A methionine lies on a strand of a bacterial DUF551 domain-containing protein, the target here, with a phenylalanine close by and several acidic residues in the surrounding loops. The binder modelled against this site is a nanobody.

Target sequence: MTDWQSMETAPRDGTAIQAEIPGHGSDNIIAWMSGFADINGDDCSCWVFVEDQEPPSCWTDGVCWERNEDGERSVQPTRWKPLN

Starting nanobody: QVQLVESGGGLVQAGGSLRLSCAASGSSSFLPGAGWYRQAPGKQRELVAVIFGRGYTQYADSVEGRSTISSDNAKNTVYLQLSSLKPEDTAVYYCNAYGLQVGGPPGLTEYWGQGTQVTVSS

Predicted structure:
């Protein structure tokens, strides 16, 4: 029983998940990275790949920023399931 | 258990260069975030450089233009190349990284190395 779940239930504690990303398939292995600070000391939280996979092109530098380099919202994961 | 081991420090003349390495063991083959910090005697630890994802980098003003952070996923290693070294760069350099522990608790966790001494003589 490996039904897909909506992202509202996805863990944000750093647990790696398999996620569907529109236009980028469903074999994406990602985790929520939180508590890191940029050079300015601001905390950042975002989805990141934790396997050596090619990220969506709109994920600037492979990170799911709220906005891409064009100022548009980056494509977000839509469904997830636990890793086997 | 994930362990980070720094290397590449030492004594160098002003104007010289060093390449610091931070090798991760016990983690997955990909580190989604890593950074280098330094701490001089009597001072607070300060961020030197960070690398996230596939190449998002930021540098402290004090080293911009003379440092490069990079990663090698095949070796699970993060590097800091320092050039045009100055006596004020003398410090213990620490790496940190986020990683998944192989065979351990699930979840992305932050790890720190023990540090490597860089000493720049005039």

Nothing here is measured: the structures are predictions, and every statement about binding is inferred from them. Numbering runs sequentially along each chain and follows no antibody scheme. Each variant is made from, and compared with, the best design so far, called the reference.

## Variant 1: position 56

The substitution is Y to F at position 56, in CDR2, where the tyrosine rests against target D61 and W65. Our model estimates that it leaves binding about the same, and the starting design remains the reference. Phenylalanine keeps both contacts, which suggests that the hydroxyl contributes little.

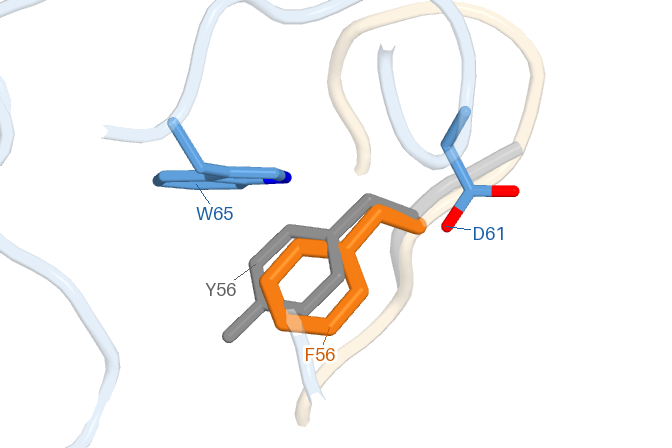
Y to F at position 56 beside target D61 and W65, with the old side chain gray, the new one orange and target residues blue. Throughout, dashed lines are the polar contacts of just the one model drawn; the discussion ignores those that don't recur across predictions.

## Variant 2: positions 28 and 108

S to Y at position 28 accompanies L to Y at position 108. Binder S28 grazes target V50, while binder L108, in CDR3, contacts target G14, M33 and V50 and shares a backbone hydrogen bond with that glycine. In terms of predicted binding, the pair makes the nanobody inferior to the reference and is dropped. No reliable bound arrangement emerges. Either larger ring might crowd the interface.

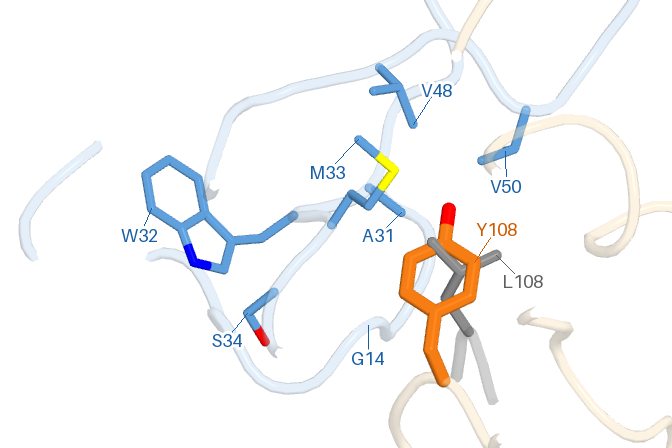
L to Y at position 108, near target G14, M33 and V50.

## Variant 3: position 30

F to L at position 30 replaces a CDR1 ring that lies against target F49, V50 and E51. In its presence, predicted binding appears unaffected, and the reference stands. Leucine makes no lasting target contact, but binder R54 gains a salt bridge to target E54, which may offset the loss.

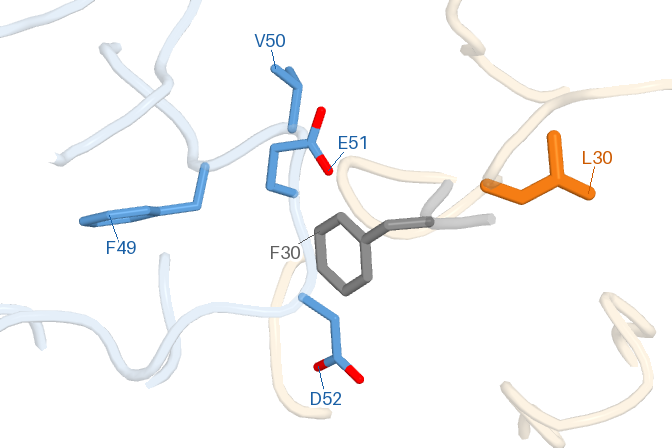
F to L at position 30, beside target F49, V50 and E51.

## Variant 4: position 32

P to F at position 32 alters a CDR1 residue that sits against target V48. Our model estimates that this diminishes binding, so proline stays. The nanobody can no longer be placed with confidence. Proline is compact and restrains the backbone, and phenylalanine may disturb either the fit or the loop's shape.

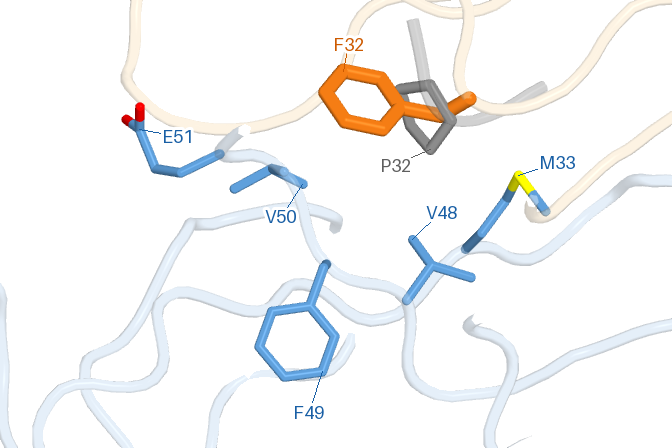
P to F at position 32, near target M33, V48 and V50.

## Variant 5: positions 30 and 56

F to R at position 30 is paired with Y to N at position 56. The first ring meets target F49, V50 and E51, the second target D61 and W65. As a binder, the variant is predicted to be inferior to the reference and is set aside. Its placement is uncertain. Trading two aromatic surfaces for polar groups plausibly costs packing, though the effects cannot be separated.

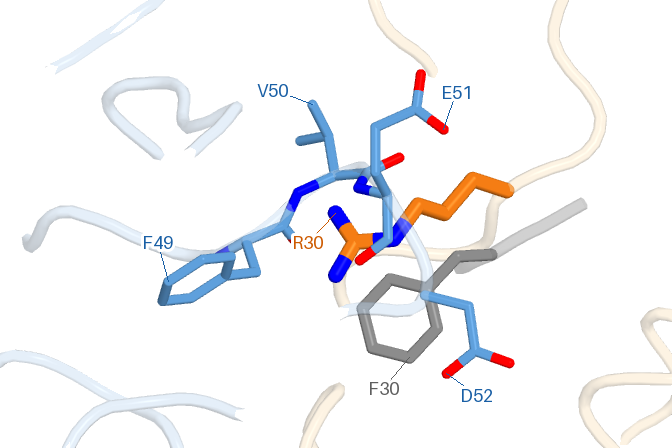
F to R at position 30, overlaid on the reference pose near target F49, V50 and E51.

## Variant 6: position 98

Y to K at position 98 replaces a CDR3 tyrosine that touches target M33 and F36 and hydrogen-bonds to the latter's backbone. With lysine present, computed binding appears unaffected, and the reference is retained. Lysine still touches target M33 and bonds to the backbone of target S34, so its long chain and polar tip may partly reproduce the tyrosine's role.

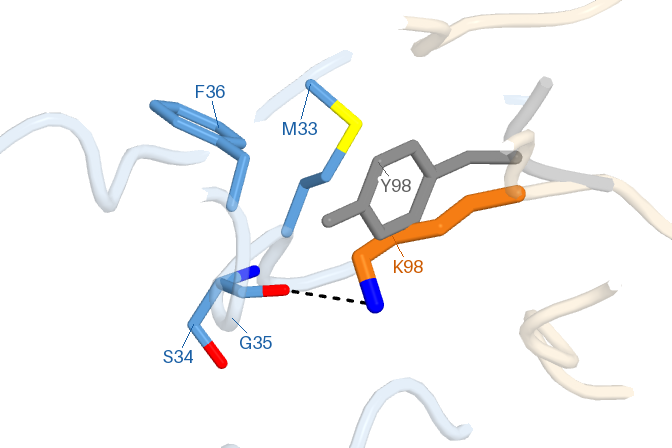
Y to K at position 98, beside target M33, S34 and F36.

## Variant 7: positions 56 and 108

Y to N at position 56 comes with L to S at position 108. The tyrosine contacts target D61 and W65, and the leucine target G14, M33 and V50. Our model estimates that the pair diminishes binding, and neither is kept. There is no dependable pose to inspect, but lost nonpolar surface at one or both positions is a reasonable explanation.

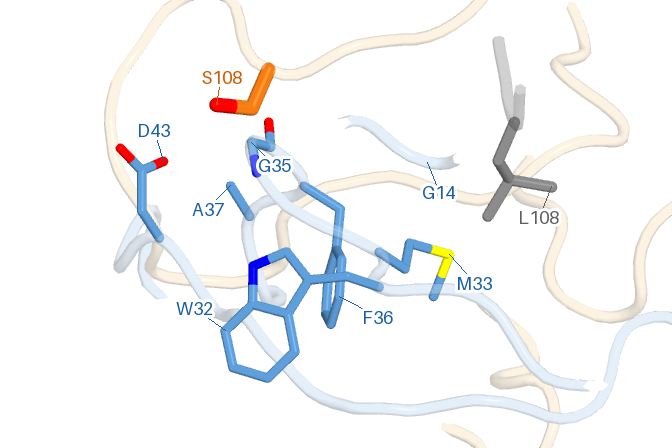
L to S at position 108, overlaid on the reference pose with target G14, W32 and M33.

## Variant 8: position 33

G to N at position 33 adds a polar side chain where CDR1 only brushes target M33. In terms of predicted binding, this leaves the nanobody inferior to the reference, which stands. The model finds no convincing placement. An amide beside methionine may give up water without gaining a hydrogen-bond partner.

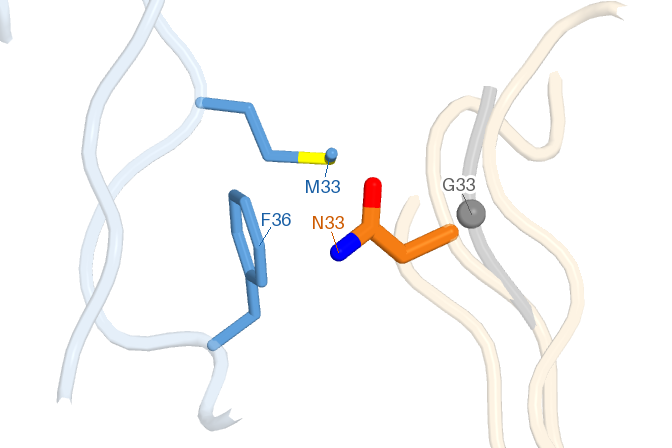
G to N at position 33, overlaid on the reference pose beside target M33 and F36.

## Variant 9: position 108

L to E at position 108 changes only the leucine lying against target G14, M33 and V50. In the presence of glutamate, predicted binding appears diminished, so leucine stays. The new contacts cannot be assigned reliably, but a carboxylate is probably costly to bury against methionine and valine.

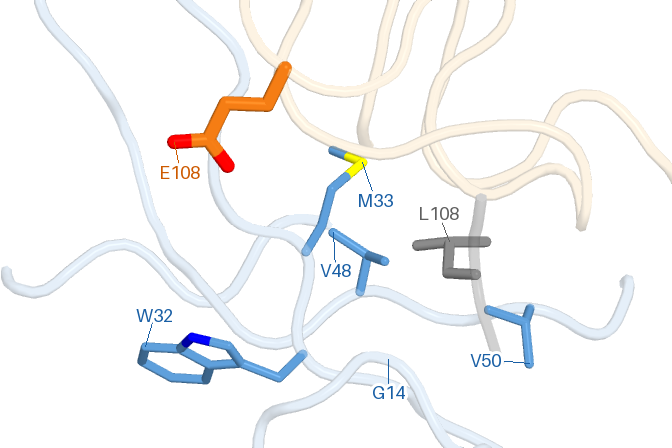
L to E at position 108, overlaid on the reference pose near target G14, M33 and V50.

## Variant 10: positions 54 and 55

R to K at position 54 joins G to R at position 55. Binder R54 forms a salt bridge with target D52, hydrogen-bonds to the backbones of target Q53 and D61, and touches target P55 and D61. Binder G55 just reaches target D61. Our model estimates little change in binding, and neither substitution is adopted. Lysine preserves the links to target D52 and Q53, while the new arginine leans on target D61, so the two seem to share the old arginine's work.

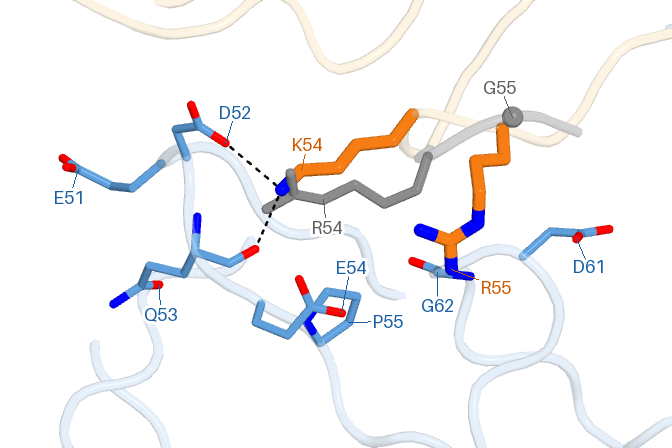
R to K at position 54 and G to R at position 55, near target D52, Q53 and D61.

## Variant 11: position 32

P to D at position 32 puts an acid in place of the proline touching target V48. For binding the target, the variant is predicted to be inferior to the reference and is discarded. It has no well-defined pose. Since phenylalanine also fares poorly here, loss of proline's particular shape may matter more than the added charge.

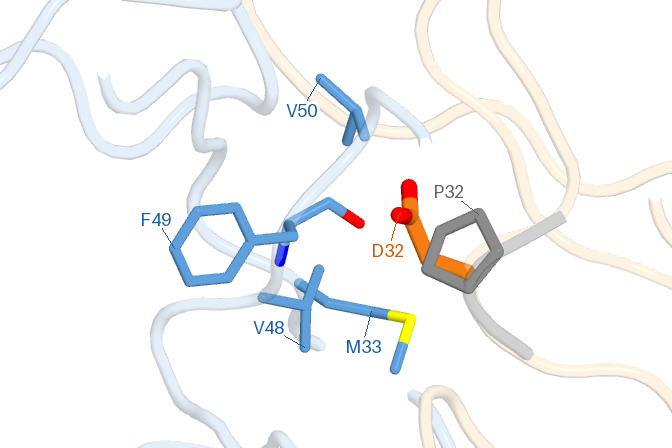
P to D at position 32, overlaid on the reference pose near target V48 and V50.

## Variant 12: position 33

G to L at position 33 places a hydrocarbon side chain where glycine scarcely reaches target M33. In its presence, predicted binding appears enhanced, and this variant becomes the reference.

Leucine settles against target M33 and F36. Binder F52 gives up both of those contacts, while framework L47 gains one with target F36, and binder F30 shifts from target F49 to D52. Because the similarly sized asparagine has the opposite effect, the gain likely comes from covering a nonpolar patch with nonpolar atoms.

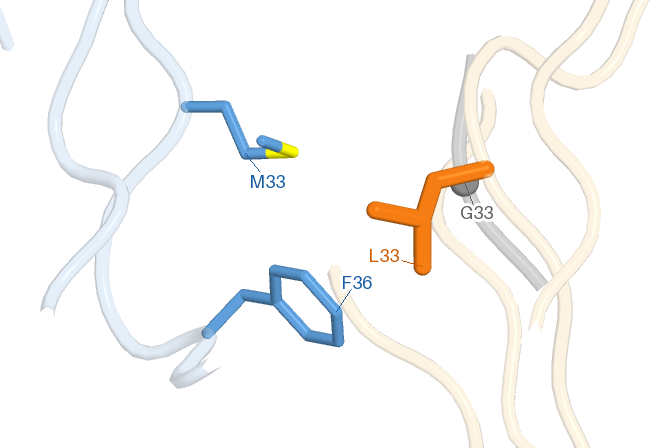
G to L at position 33, beside target M33 and F36.

## Variant 13: position 107

G to T at position 107 replaces a CDR3 glycine that skims target G14 and T15. Our model estimates that this boosts binding, and it is carried into the reference. Threonine makes fuller contact with both residues, and binder P106 gains a backbone hydrogen bond to target A16. The branched side chain may steady CDR3 in a shape that pairs with this target loop.

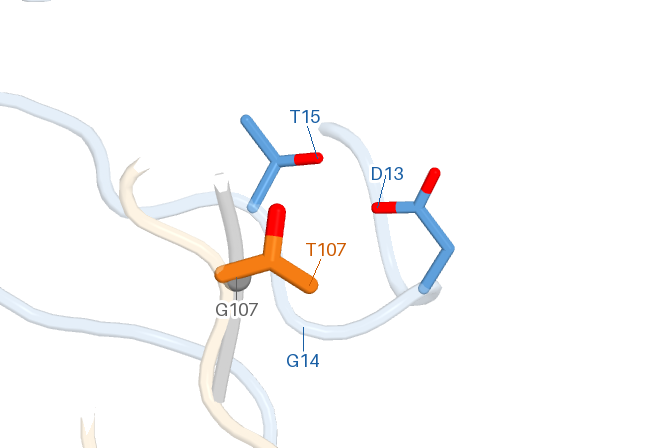
G to T at position 107, beside target D13, G14 and T15.

## Variant 14: position 30

F to Y at position 30 adds a hydroxyl to the ring that now lies along target V50, E51 and D52. In terms of predicted binding, the variant is on par with the reference, which keeps phenylalanine. Tyrosine holds the same three contacts, suggesting that the shared ring does the work.

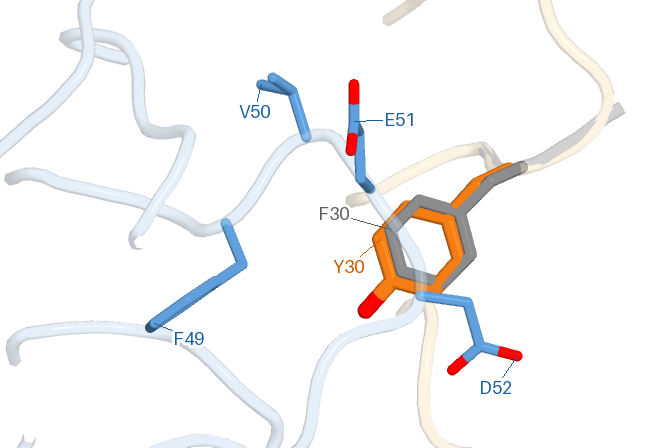
F to Y at position 30, beside target V50, E51 and D52.

## Variant 15: position 30

F to N at position 30 exchanges the ring on target V50, E51 and D52 for a small amide. With asparagine present, modelled binding appears diminished, and the reference stands. The new residue only grazes target D52. Binder S29 gains a hydrogen bond to the backbone of target V50, apparently too little to repay the lost packing.

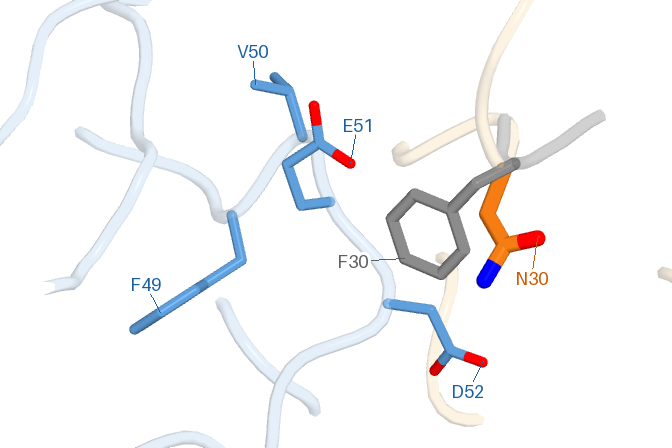
F to N at position 30, near target V50, E51 and D52.

## Variant 16: positions 58 and 100

Q to E at position 58 is combined with L to I at position 100. The glutamine touches target D38 and I39 and hydrogen-bonds to the latter's backbone, while the leucine touches target V50. Our model estimates that the pair boosts binding, and both enter the reference.

Isoleucine stays on target V50. Glutamate moves against target D61, bringing like charges close, which would ordinarily be unfavorable. New contacts from binder P32 to target V48 and binder Y56 to target G62 may help, but the contacts do not clearly explain the gain, and neither substitution can be credited alone.

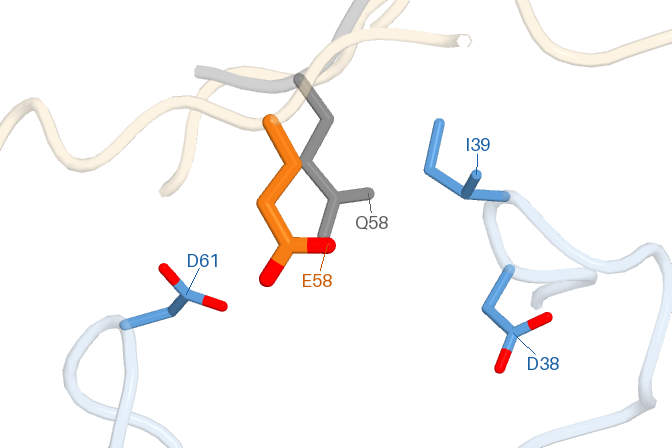
Q to E at position 58, with target D38, I39 and D61.

## Variant 17: positions 30 and 59

F to L at position 30 is made with Y to L at position 59. The phenylalanine covers target V50, E51 and D52, and the tyrosine lightly brushes target I39. As a binder, the variant is predicted to be far inferior to the reference and is dropped.

Binder L30 retains only target V50, position 59 remains marginal, and binder Y56 and E58 each lose packing. The same substitution at position 30 is neutral in variant 3, so either the ring matters more in the present interface or the change at position 59 contributes.

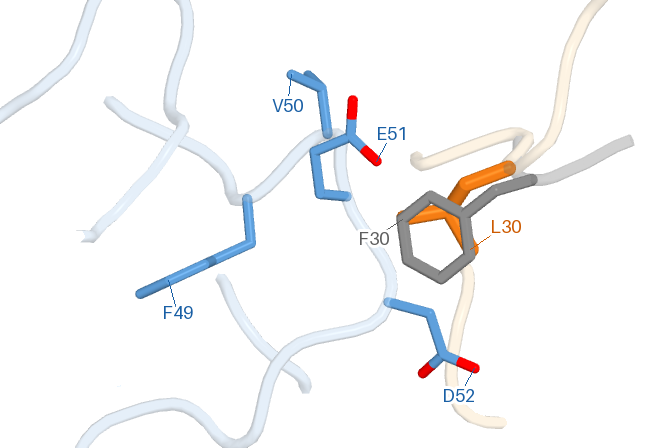
F to L at position 30, near target V50, E51 and D52.

## Variant 18: positions 31 and 53

L to I at position 31 and G to S at position 53 alter residues with no persistent target contact. In their presence, predicted binding appears diminished, and neither is kept. The new residues also lack stable contacts, but neighbors rearrange: binder P32 leaves target V48 and binder Y56 leaves target G62, while binder R54 gains packing. An indirect effect on loop shape is plausible.

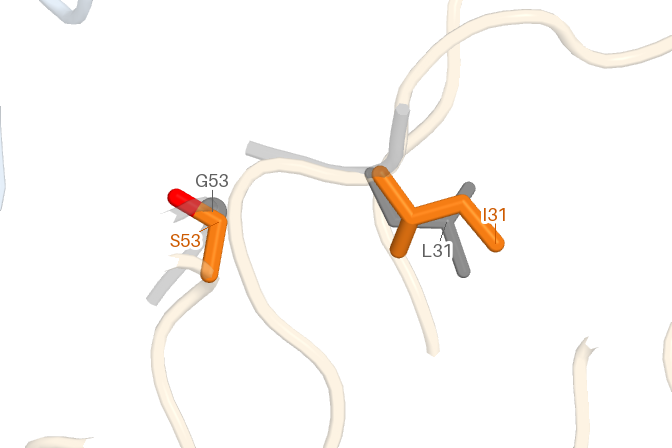
L to I at position 31 and G to S at position 53, with no target residue close enough to draw.

## Variant 19: position 103

G to S at position 103 changes a CDR3 glycine that has no regular contact with the target. Our model estimates that this greatly diminishes binding, so glycine stays. No trustworthy pose remains, and direct contacts do not explain the loss. The loop may need a backbone conformation that glycine adopts more easily than serine.

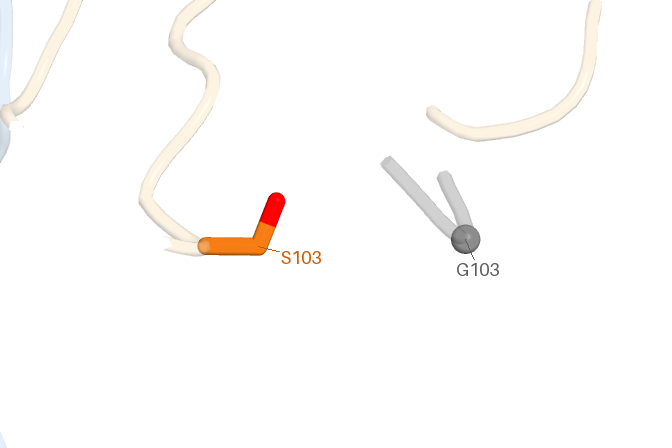
G to S at position 103, overlaid on the reference pose, with no target residue close enough to draw.

## The resulting design

The best design overall is variant 16, which carries G to L at position 33, Q to E at position 58, L to I at position 100 and G to T at position 107. Its predicted binding is far better than that of the starting nanobody, and its interface is modelled with moderate confidence.

Final nanobody: QVQLVESGGGLVQAGGSLRLSCAASGSSSFLPLAGWYRQAPGKQRELVAVIFGRGYTEYADSVEGRSTISSDNAKNTVYLQLSSLKPEDTAVYYCNAYGIQVGGPPTLTEYWGQGTQVTVSS

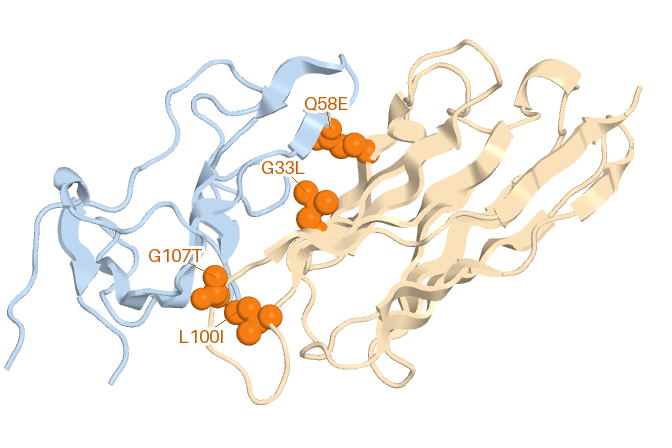
The whole final complex, with the target pale blue, the binder pale orange and the side chains that differ from the start as orange spheres.

The predictions favor a binder that covers target M33, F36 and V50 with nonpolar surface. Leucines at binder positions 33 and 108 supply it, supported by binder L47, Y98 and I100. In CDR1, an aromatic ring at position 30 and proline at 32 are preferred. In CDR3, threonine at 107 suits the target loop from G14 to A16, with backbone hydrogen bonds on either side.

In CDR2, the favored designs keep a positive residue at position 54 for target D52 and an aromatic ring at 56. Glutamate at 58 is supported only together with isoleucine at 100.

The predictions argue against a polar amide at binder position 30 or 33, an acid at 108, and replacing the proline at 32. They also favor preserving glycine at 103, which may shape the binding loop without steadily touching the target.